User: How does this starting nanobody sit on its target, a DUF3024 domain-containing protein from Aliivibrio?

Target: MAFSEFELKRYGKVIEDFLVVHRPPIELRVQVDISYRIDGQSIEIFELRPVWNDPTKITECSIAKATYVKSKNEWKIYWMKSDFKWHSYEPVQSVKELSSFTETVAADEYSCFWG

Starting nanobody: DVQLVESGGGLVQAGGSLRVSCAASGRSFSKYSFGWFRQAPGKEREFVAAIRAKSGDPYYADSVKGRFTISRDSAKNTVYLQMNSLKPEDTAVYYCAAAKGWPAGTLYTGGGYAYWGQGTQVTVSS

Here is the predicted structure of the unmutated complex.
Amino acid sequence: MAFSEFELKRYGKVIEDFLVVHRPPIELRVQVDISYRIDGQSIEIFELRPVWNDPTKITECSIAKATYVKSKNEWKIYWMKSDFKWHSYEPVQSVKELSSFTETVAADEYSCFWG
Amino acid sequence: DVQLVESGGGLVQAGGSLRVSCAASGRSFSKYSFGWFRQAPGKEREFVAAIRAKSGDPYYADSVKGRFTISRDSAKNTVYLQMNSLKPEDTAVYYCAAAKGWPAGTLYTGGGYAYWGQGTQVTVSS
């Protein structure tokens, strides 16, 4: 089941507030930037990096994902490991609020998300 | 927590080279991103270079790009700034700083760094 239009606006604002604080300055964005997408009941944060030998091409590097679990009214947190697969974020496997997810990603207490 | 001690500053002639070092003590060196900042007398502290925790990707201010190289040696828990083609305007106290993670927007301004060294003076004579 996809999010309602109201939910999309609510959750989008949470992620946009995170981006206001954490996107690099404009002059650095040619080297690295941060964005997000909403897919089904999942919200994914990713980095944008230029392709090594073609700076006109951009690659997306997955960082963190939050998946809403309706039956428990909570968000499960995942991170992208070097095997390029989503793994449960063991230190904080779920949170009640999406803002807790963005705070967890920003703090990156165990150096899992950003890399 | 990590403690940072800079060394290797000194007096050097314009066009010369110098390497400053930042020894990090404490836990989990590999979990930190490191930055170099500098402050000249009467000026605001400015970003020089940063090195990302896990990937080791370097980032440079435009004023030093091509002349300075940031690196790290995990075996020695040390971060380096190799400064080549030095100019009098590079004269400053150079500070090492450390942060967990990589919230990119705050690393450029210094706001994302929780740990700072005491600084080492670099003086470039004309």

Model: It engages through CDR2 and CDR3. Every structure and binding outcome here is computed, and none is measured. Numbering runs sequentially along each chain, not by an antibody scheme.

In the binder's CDR2, Arg52 forms a salt bridge with target Glu47, close to the like charge of target Arg49. Binder Lys54 hydrogen-bonds to the backbone of target Ser111 and Cys112, and binder Tyr59 rests against target Gln31 and Val32. In CDR3, Trp102 meets target Trp114, Gly105 shares a backbone hydrogen bond with target His22, and Tyr108 lies against target Pro25 and Glu27, hydrogen-bonding to the latter.

User: With that design as the incumbent, what do the binder mutations p.Tyr59Leu and p.Gly105Ser do?

Model: The mutant comes out about level in the prediction, so the incumbent stays. Leucine covers target Gln31 and Val32 as tyrosine does, suggesting that another hydrophobic side chain can serve there. Serine touches target His22 but loses the backbone hydrogen bond.

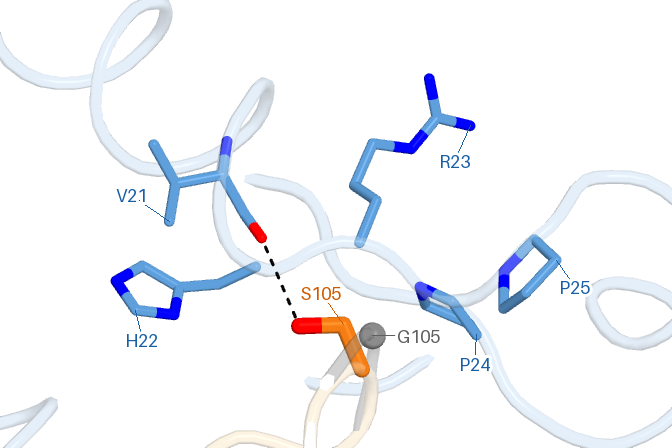
The p.Gly105Ser site beside target Val21 through Pro25, with the old side chain gray, the new one orange and target residues blue. Throughout, dashed lines are the polar contacts of just the one model drawn; the text goes by what most predictions agree on, which may be fewer bonds.

User: What about p.Ser55His with p.Tyr59Asp?

Model: This pair is predicted to weaken binding. In the incumbent, Ser55 grazes target Gly115 and Tyr59 covers target Gln31 and Val32. The mutant cannot be placed reliably, so its contacts are unknown. A charge against valine may be costly, but histidine's bulk could also matter.

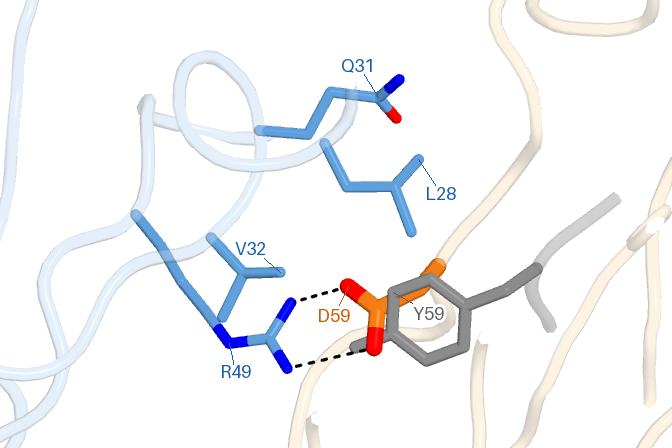
The p.Tyr59Asp site with target Leu28, Gln31, Val32 and Arg49.

User: And p.Arg52Ala with p.Lys54Glu?

Model: They come out behind in the prediction, with no trustworthy binding geometry. Alanine cannot reproduce arginine's salt bridge to target Glu47, and a glutamate side chain cannot donate hydrogen bonds to the target backbone as lysine can. Either change could be responsible.

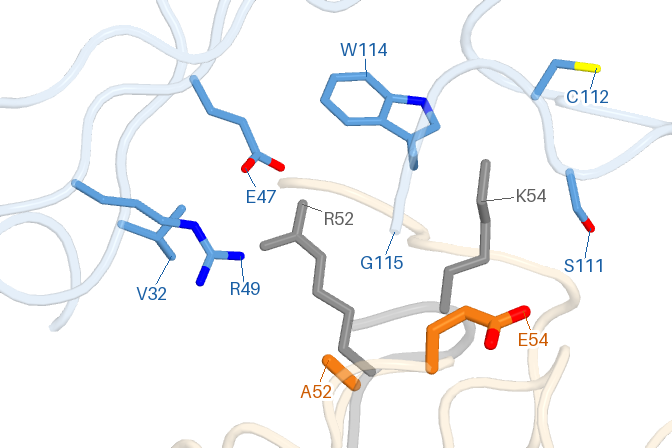
Mutations p.Arg52Ala and p.Lys54Glu with target Glu47, Arg49, Ser111 and Cys112.

User: How do p.Arg52His and p.Trp102Met fare?

Model: Together they are predicted to destabilize the complex. The mutant's placement is uncertain, but histidine, shorter and mostly neutral, is probably a poor partner for target Glu47. Methionine replaces the ring lying against target Trp114, and its share in the result cannot be separated.

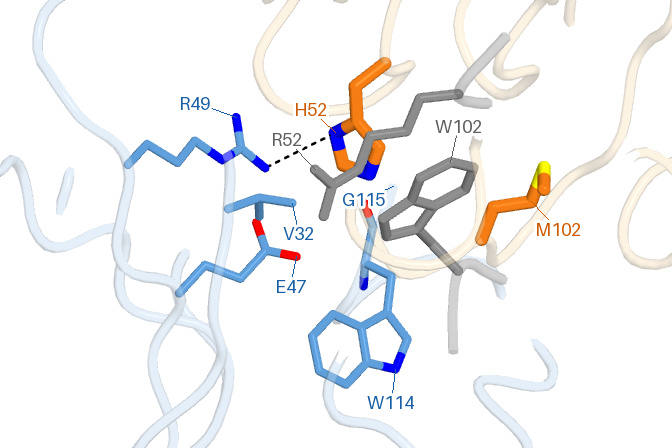
Mutations p.Arg52His and p.Trp102Met with target Glu47, Arg49 and Trp114.

User: What happens with p.Lys31Tyr and p.Asp57Pro?

Model: Predicted binding diminishes, and no dependable arrangement emerges. In the incumbent, CDR1's Lys31 only brushes target Ser111, as CDR2's Asp57 does target Arg49. Such light contacts do not explain the loss, though proline might distort CDR2.

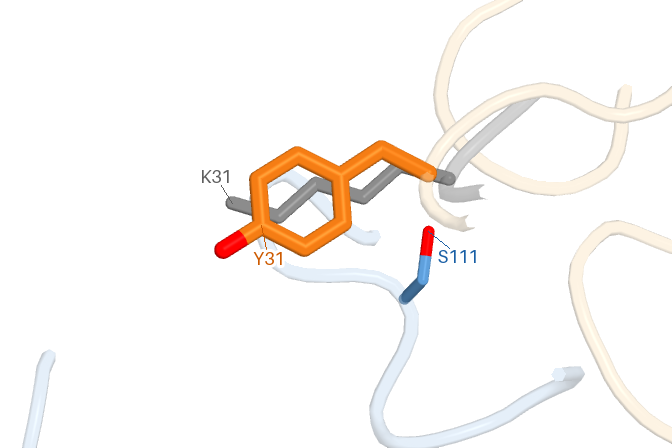
The p.Lys31Tyr site with target Ser111.

User: What does p.Tyr108Phe do alone?

Model: It is predicted to strengthen binding greatly, and this mutant becomes the incumbent. Removing the hydroxyl gives up the hydrogen bond to target Glu27. The ring keeps target Pro25 and now also meets target Pro24, Leu28 and Val32, while binder Ala104 gains contact with target Ile34. A likely explanation is that a nonpolar ring can settle into this hydrophobic patch without the cost of burying a hydroxyl.

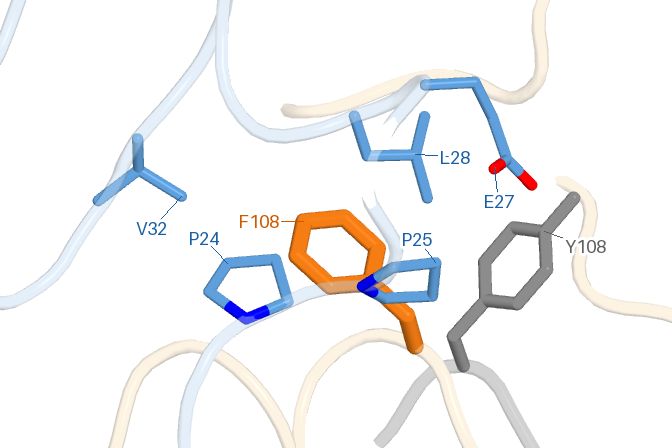
The p.Tyr108Phe site with target Pro24, Pro25, Glu27, Leu28 and Val32.

User: On that background, what about p.Trp102Lys and p.Pro103Thr?

Model: The mutant comes out ahead in the prediction, and both mutations carry forward. The incumbent's Trp102 now only skims target Asp108 and Trp114, and lysine keeps a light touch on the latter. Threonine retains proline's contacts with target His22 and Trp114, drops target Ala106 and adds a hydrogen bond to that histidine. The new bond may drive the gain, but neither mutation is tested alone.

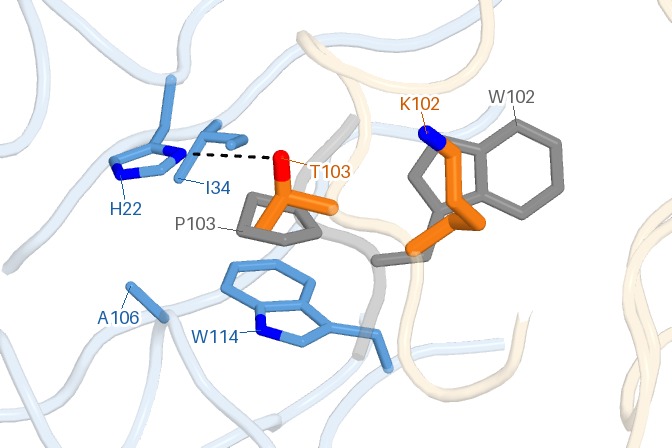
Mutations p.Trp102Lys and p.Pro103Thr with target His22, Ile34, Ala106 and Trp114.

User: How about p.Asp57Phe with p.Tyr59Lys?

Model: This mutant falls far behind in the prediction and has no reliable placement. It removes a negative charge near target Arg49 and puts a positive one where tyrosine covers target Gln31 and Val32. Since leucine appears tolerated at binder position 59 while aspartate and lysine both occur in losing pairs, charge may be unwelcome there.

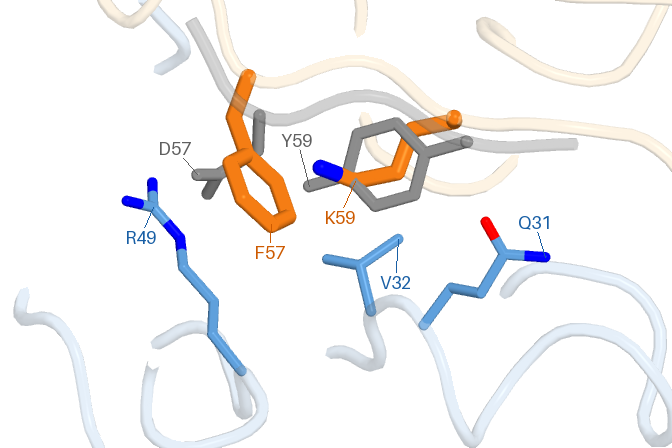
Mutations p.Asp57Phe and p.Tyr59Lys with target Gln31, Val32 and Arg49.

User: And p.Arg52Leu by itself?

Model: It is predicted to weaken binding sharply. Arginine pairs with target Glu47 and by now also leans on target Gly115, whereas the leucine mutant finds no convincing fit. This single change shows that the prediction depends on binder Arg52, probably because its salt bridge outweighs any repulsion from target Arg49.

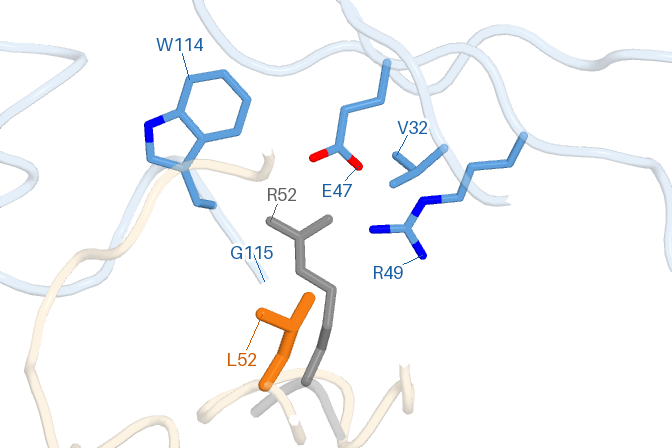
The p.Arg52Leu site with target Val32, Glu47, Arg49, Trp114 and Gly115.

User: What comes of p.Arg52Met with p.Ser55Leu?

Model: They are predicted to destabilize the complex severely, leaving the new contacts unresolved. Methionine is long and flexible but has no charge to offer target Glu47. The incumbent's Ser55 now hydrogen-bonds to the backbone of target Gly115 through both its backbone and its hydroxyl, so leucine may add a second loss.

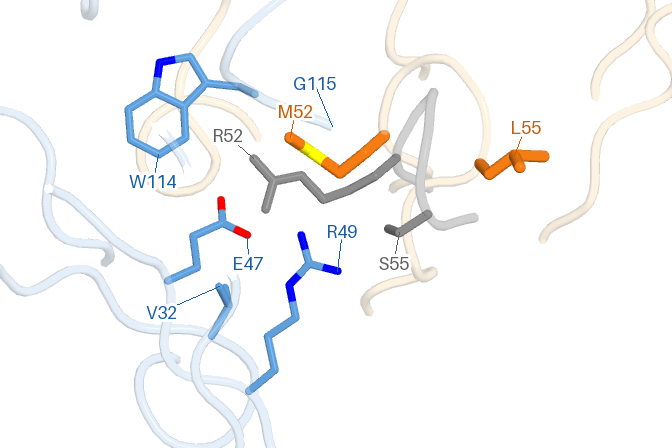
Mutations p.Arg52Met and p.Ser55Leu with target Glu47, Arg49 and Gly115.

User: What about p.Pro58Thr, p.Ala104Pro and p.Gly110Val together?

Model: The trio is predicted to boost binding, and all three enter the incumbent. Proline at binder position 104 keeps alanine's contacts with target Pro24, Val32 and Ile34 and extends to target Glu47 and Trp114. Before and after, binder position 58 just grazes target Gln31 and position 110 has no lasting contact. Proline may fill the site better and stiffen CDR3, although the gain belongs to the set.

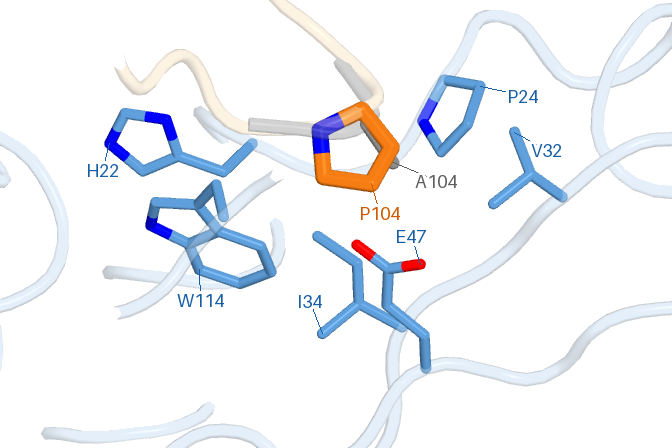
The p.Ala104Pro site with target Pro24, Val32, Ile34, Glu47 and Trp114.

User: How do p.Pro104Ile and p.Phe108Leu compare?

Model: They come out behind in the prediction. Isoleucine holds only target Val32 and Ile34, and leucine only target Pro25 and Leu28. CDR2 changes too: Arg52 gains a hydrogen bond to the backbone of target Trp114, and Asp57 a salt bridge with target Arg49. However, binder Arg52 loses its packing against target Gly115, binder Ser55 its backbone-to-backbone bond with that glycine, and binder Lys54 its bond to target Cys112. Shape seems to matter here as well as hydrophobicity.

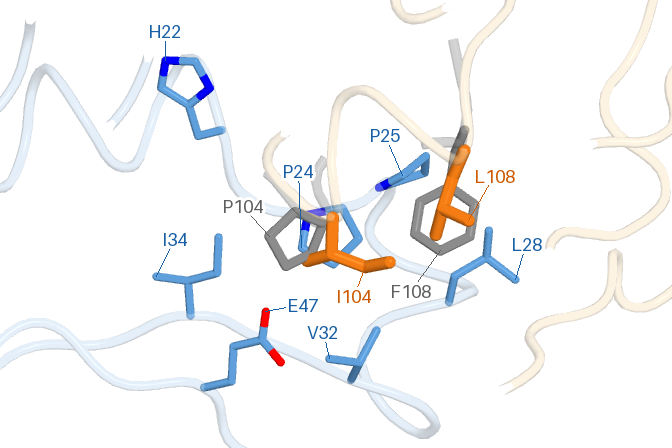
Mutations p.Pro104Ile and p.Phe108Leu with target Pro24, Pro25, Leu28, Val32 and Ile34.

User: And p.Gly101Lys with p.Val110Leu?

Model: Predicted binding is essentially unchanged, so neither is kept. Binder Gly101 lightly brushes target Ala106, Ala107, Asp108, Ser111 and Trp114, whereas lysine finds no consistent partner. Neither side chain at binder position 110 steadily engages the target.

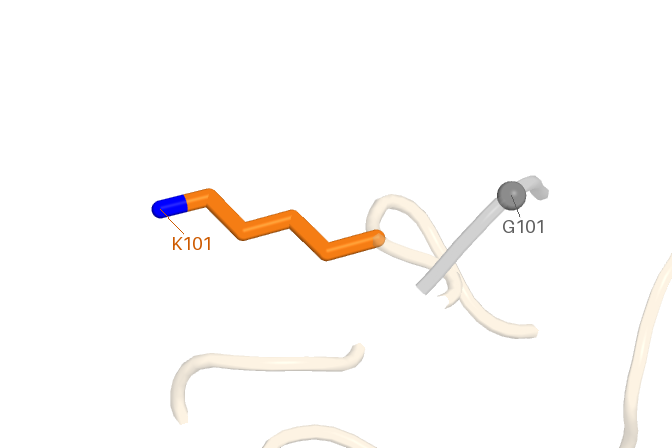
The p.Gly101Lys site, with the old binder laid onto the new pose and no target residue near enough to draw.

User: What do p.Phe34Tyr and p.Gly105Arg do?

Model: They are predicted to stabilize the complex, and both join the incumbent. Arginine preserves glycine's backbone hydrogen bond with target His22, adds hydrogen bonds to the backbone of target Val20 and Arg23, and lies along target His22 and Arg23. Its guanidinium plausibly suits carbonyls exposed at this helix end. Binder position 34, in CDR1, has no persistent target contact either way, though an indirect contribution is possible.

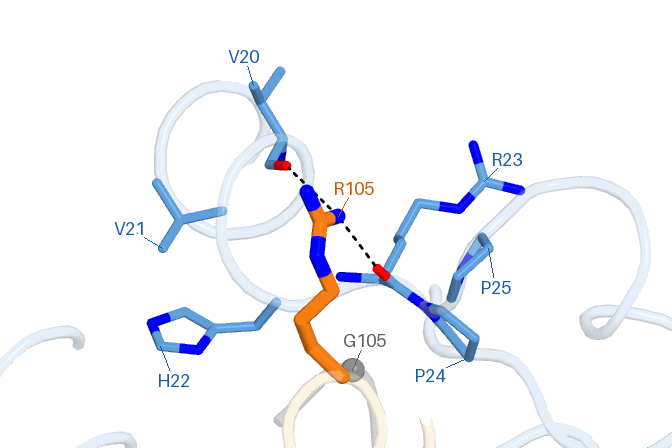
The p.Gly105Arg site with target Val20 through Pro25.

User: What about p.Pro104Lys with p.Phe108Ser?

Model: The pair is predicted to diminish binding drastically. The incumbent's two rings cover the hydrophobic surface around target Pro24 and Val32. The mutant cannot be positioned with confidence, but a charged chain and a small polar one probably match that surface poorly.

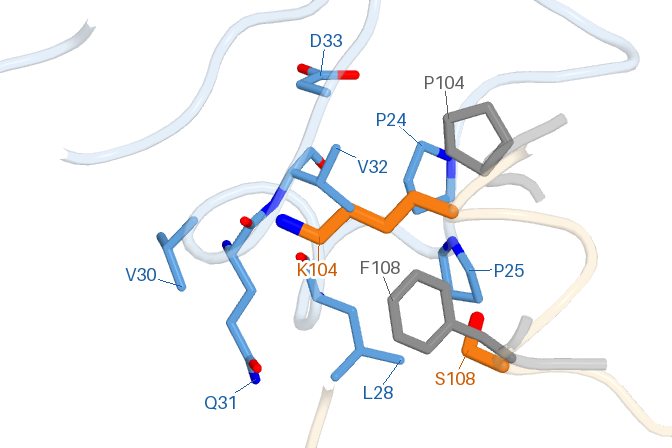
Mutations p.Pro104Lys and p.Phe108Ser, laid onto the earlier design's pose, with target Pro24, Pro25, Leu28 and Val32.

User: And p.Gly101Lys on its own?

Model: It comes out behind in the prediction and is dropped. Glycine has no stable target contact in this incumbent, and lysine merely grazes target Ala107, so contacts do not explain the loss. The earlier level result involves a different background and a companion mutation, either of which could matter.

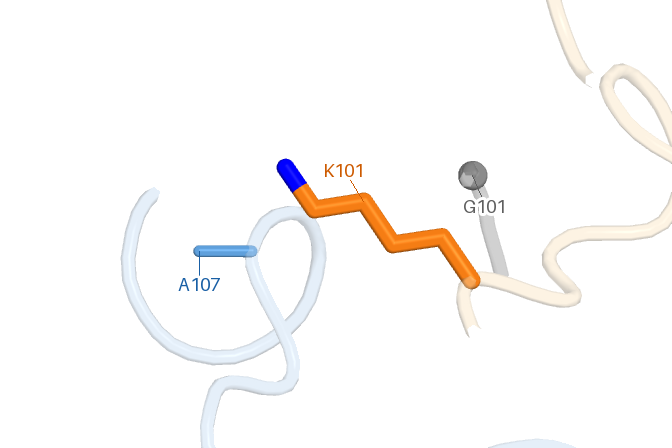
The p.Gly101Lys site with target Ala107.

User: Which design is best overall, and what does this target want?

Model: The last incumbent is best, far ahead of the start in the prediction and with a confidently modelled interface. It carries p.Phe34Tyr, p.Pro58Thr, p.Trp102Lys, p.Pro103Thr, p.Ala104Pro, p.Gly105Arg, p.Tyr108Phe and p.Gly110Val.

Final nanobody: DVQLVESGGGLVQAGGSLRVSCAASGRSFSKYSYGWFRQAPGKEREFVAAIRAKSGDTYYADSVKGRFTISRDSAKNTVYLQMNSLKPEDTAVYYCAAAKGKTPRTLFTVGGYAYWGQGTQVTVSS

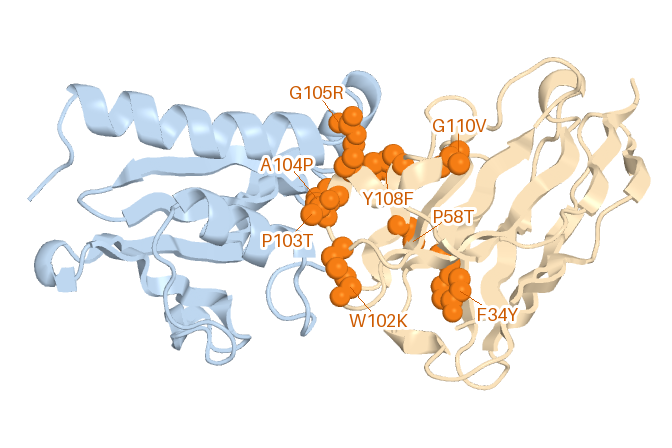
The whole final complex, with the target pale blue, the binder pale orange and side chains that differ from the start as orange spheres.

The predictions favor nonpolar rings in CDR3: phenylalanine at 108 against target Pro24, Pro25, Leu28 and Val32, and proline at 104 reaching target Ile34 and Trp114. Around them, they favor hydrogen-bonding side chains: binder Thr103 for target His22, binder Arg105 for the nearby target backbone, and binder Lys102, which in the final model bonds to target Ser111. Only the gain from Phe108 is isolated.

In CDR2, they favor keeping Arg52 for target Glu47, Lys54 and Ser55 for the target's C-terminal backbone, and an uncharged, sizeable residue at 59. The binder's framework adds support, with Phe47 against target Leu28 and the backbone of Tyr60 bonding to target Gln31.

They disfavor replacing binder Arg52 and give no reason to put lysine at 101. Judging from paired mutations, they also disfavor charge at 59 and trading the rings at 104 and 108 for branched or polar side chains.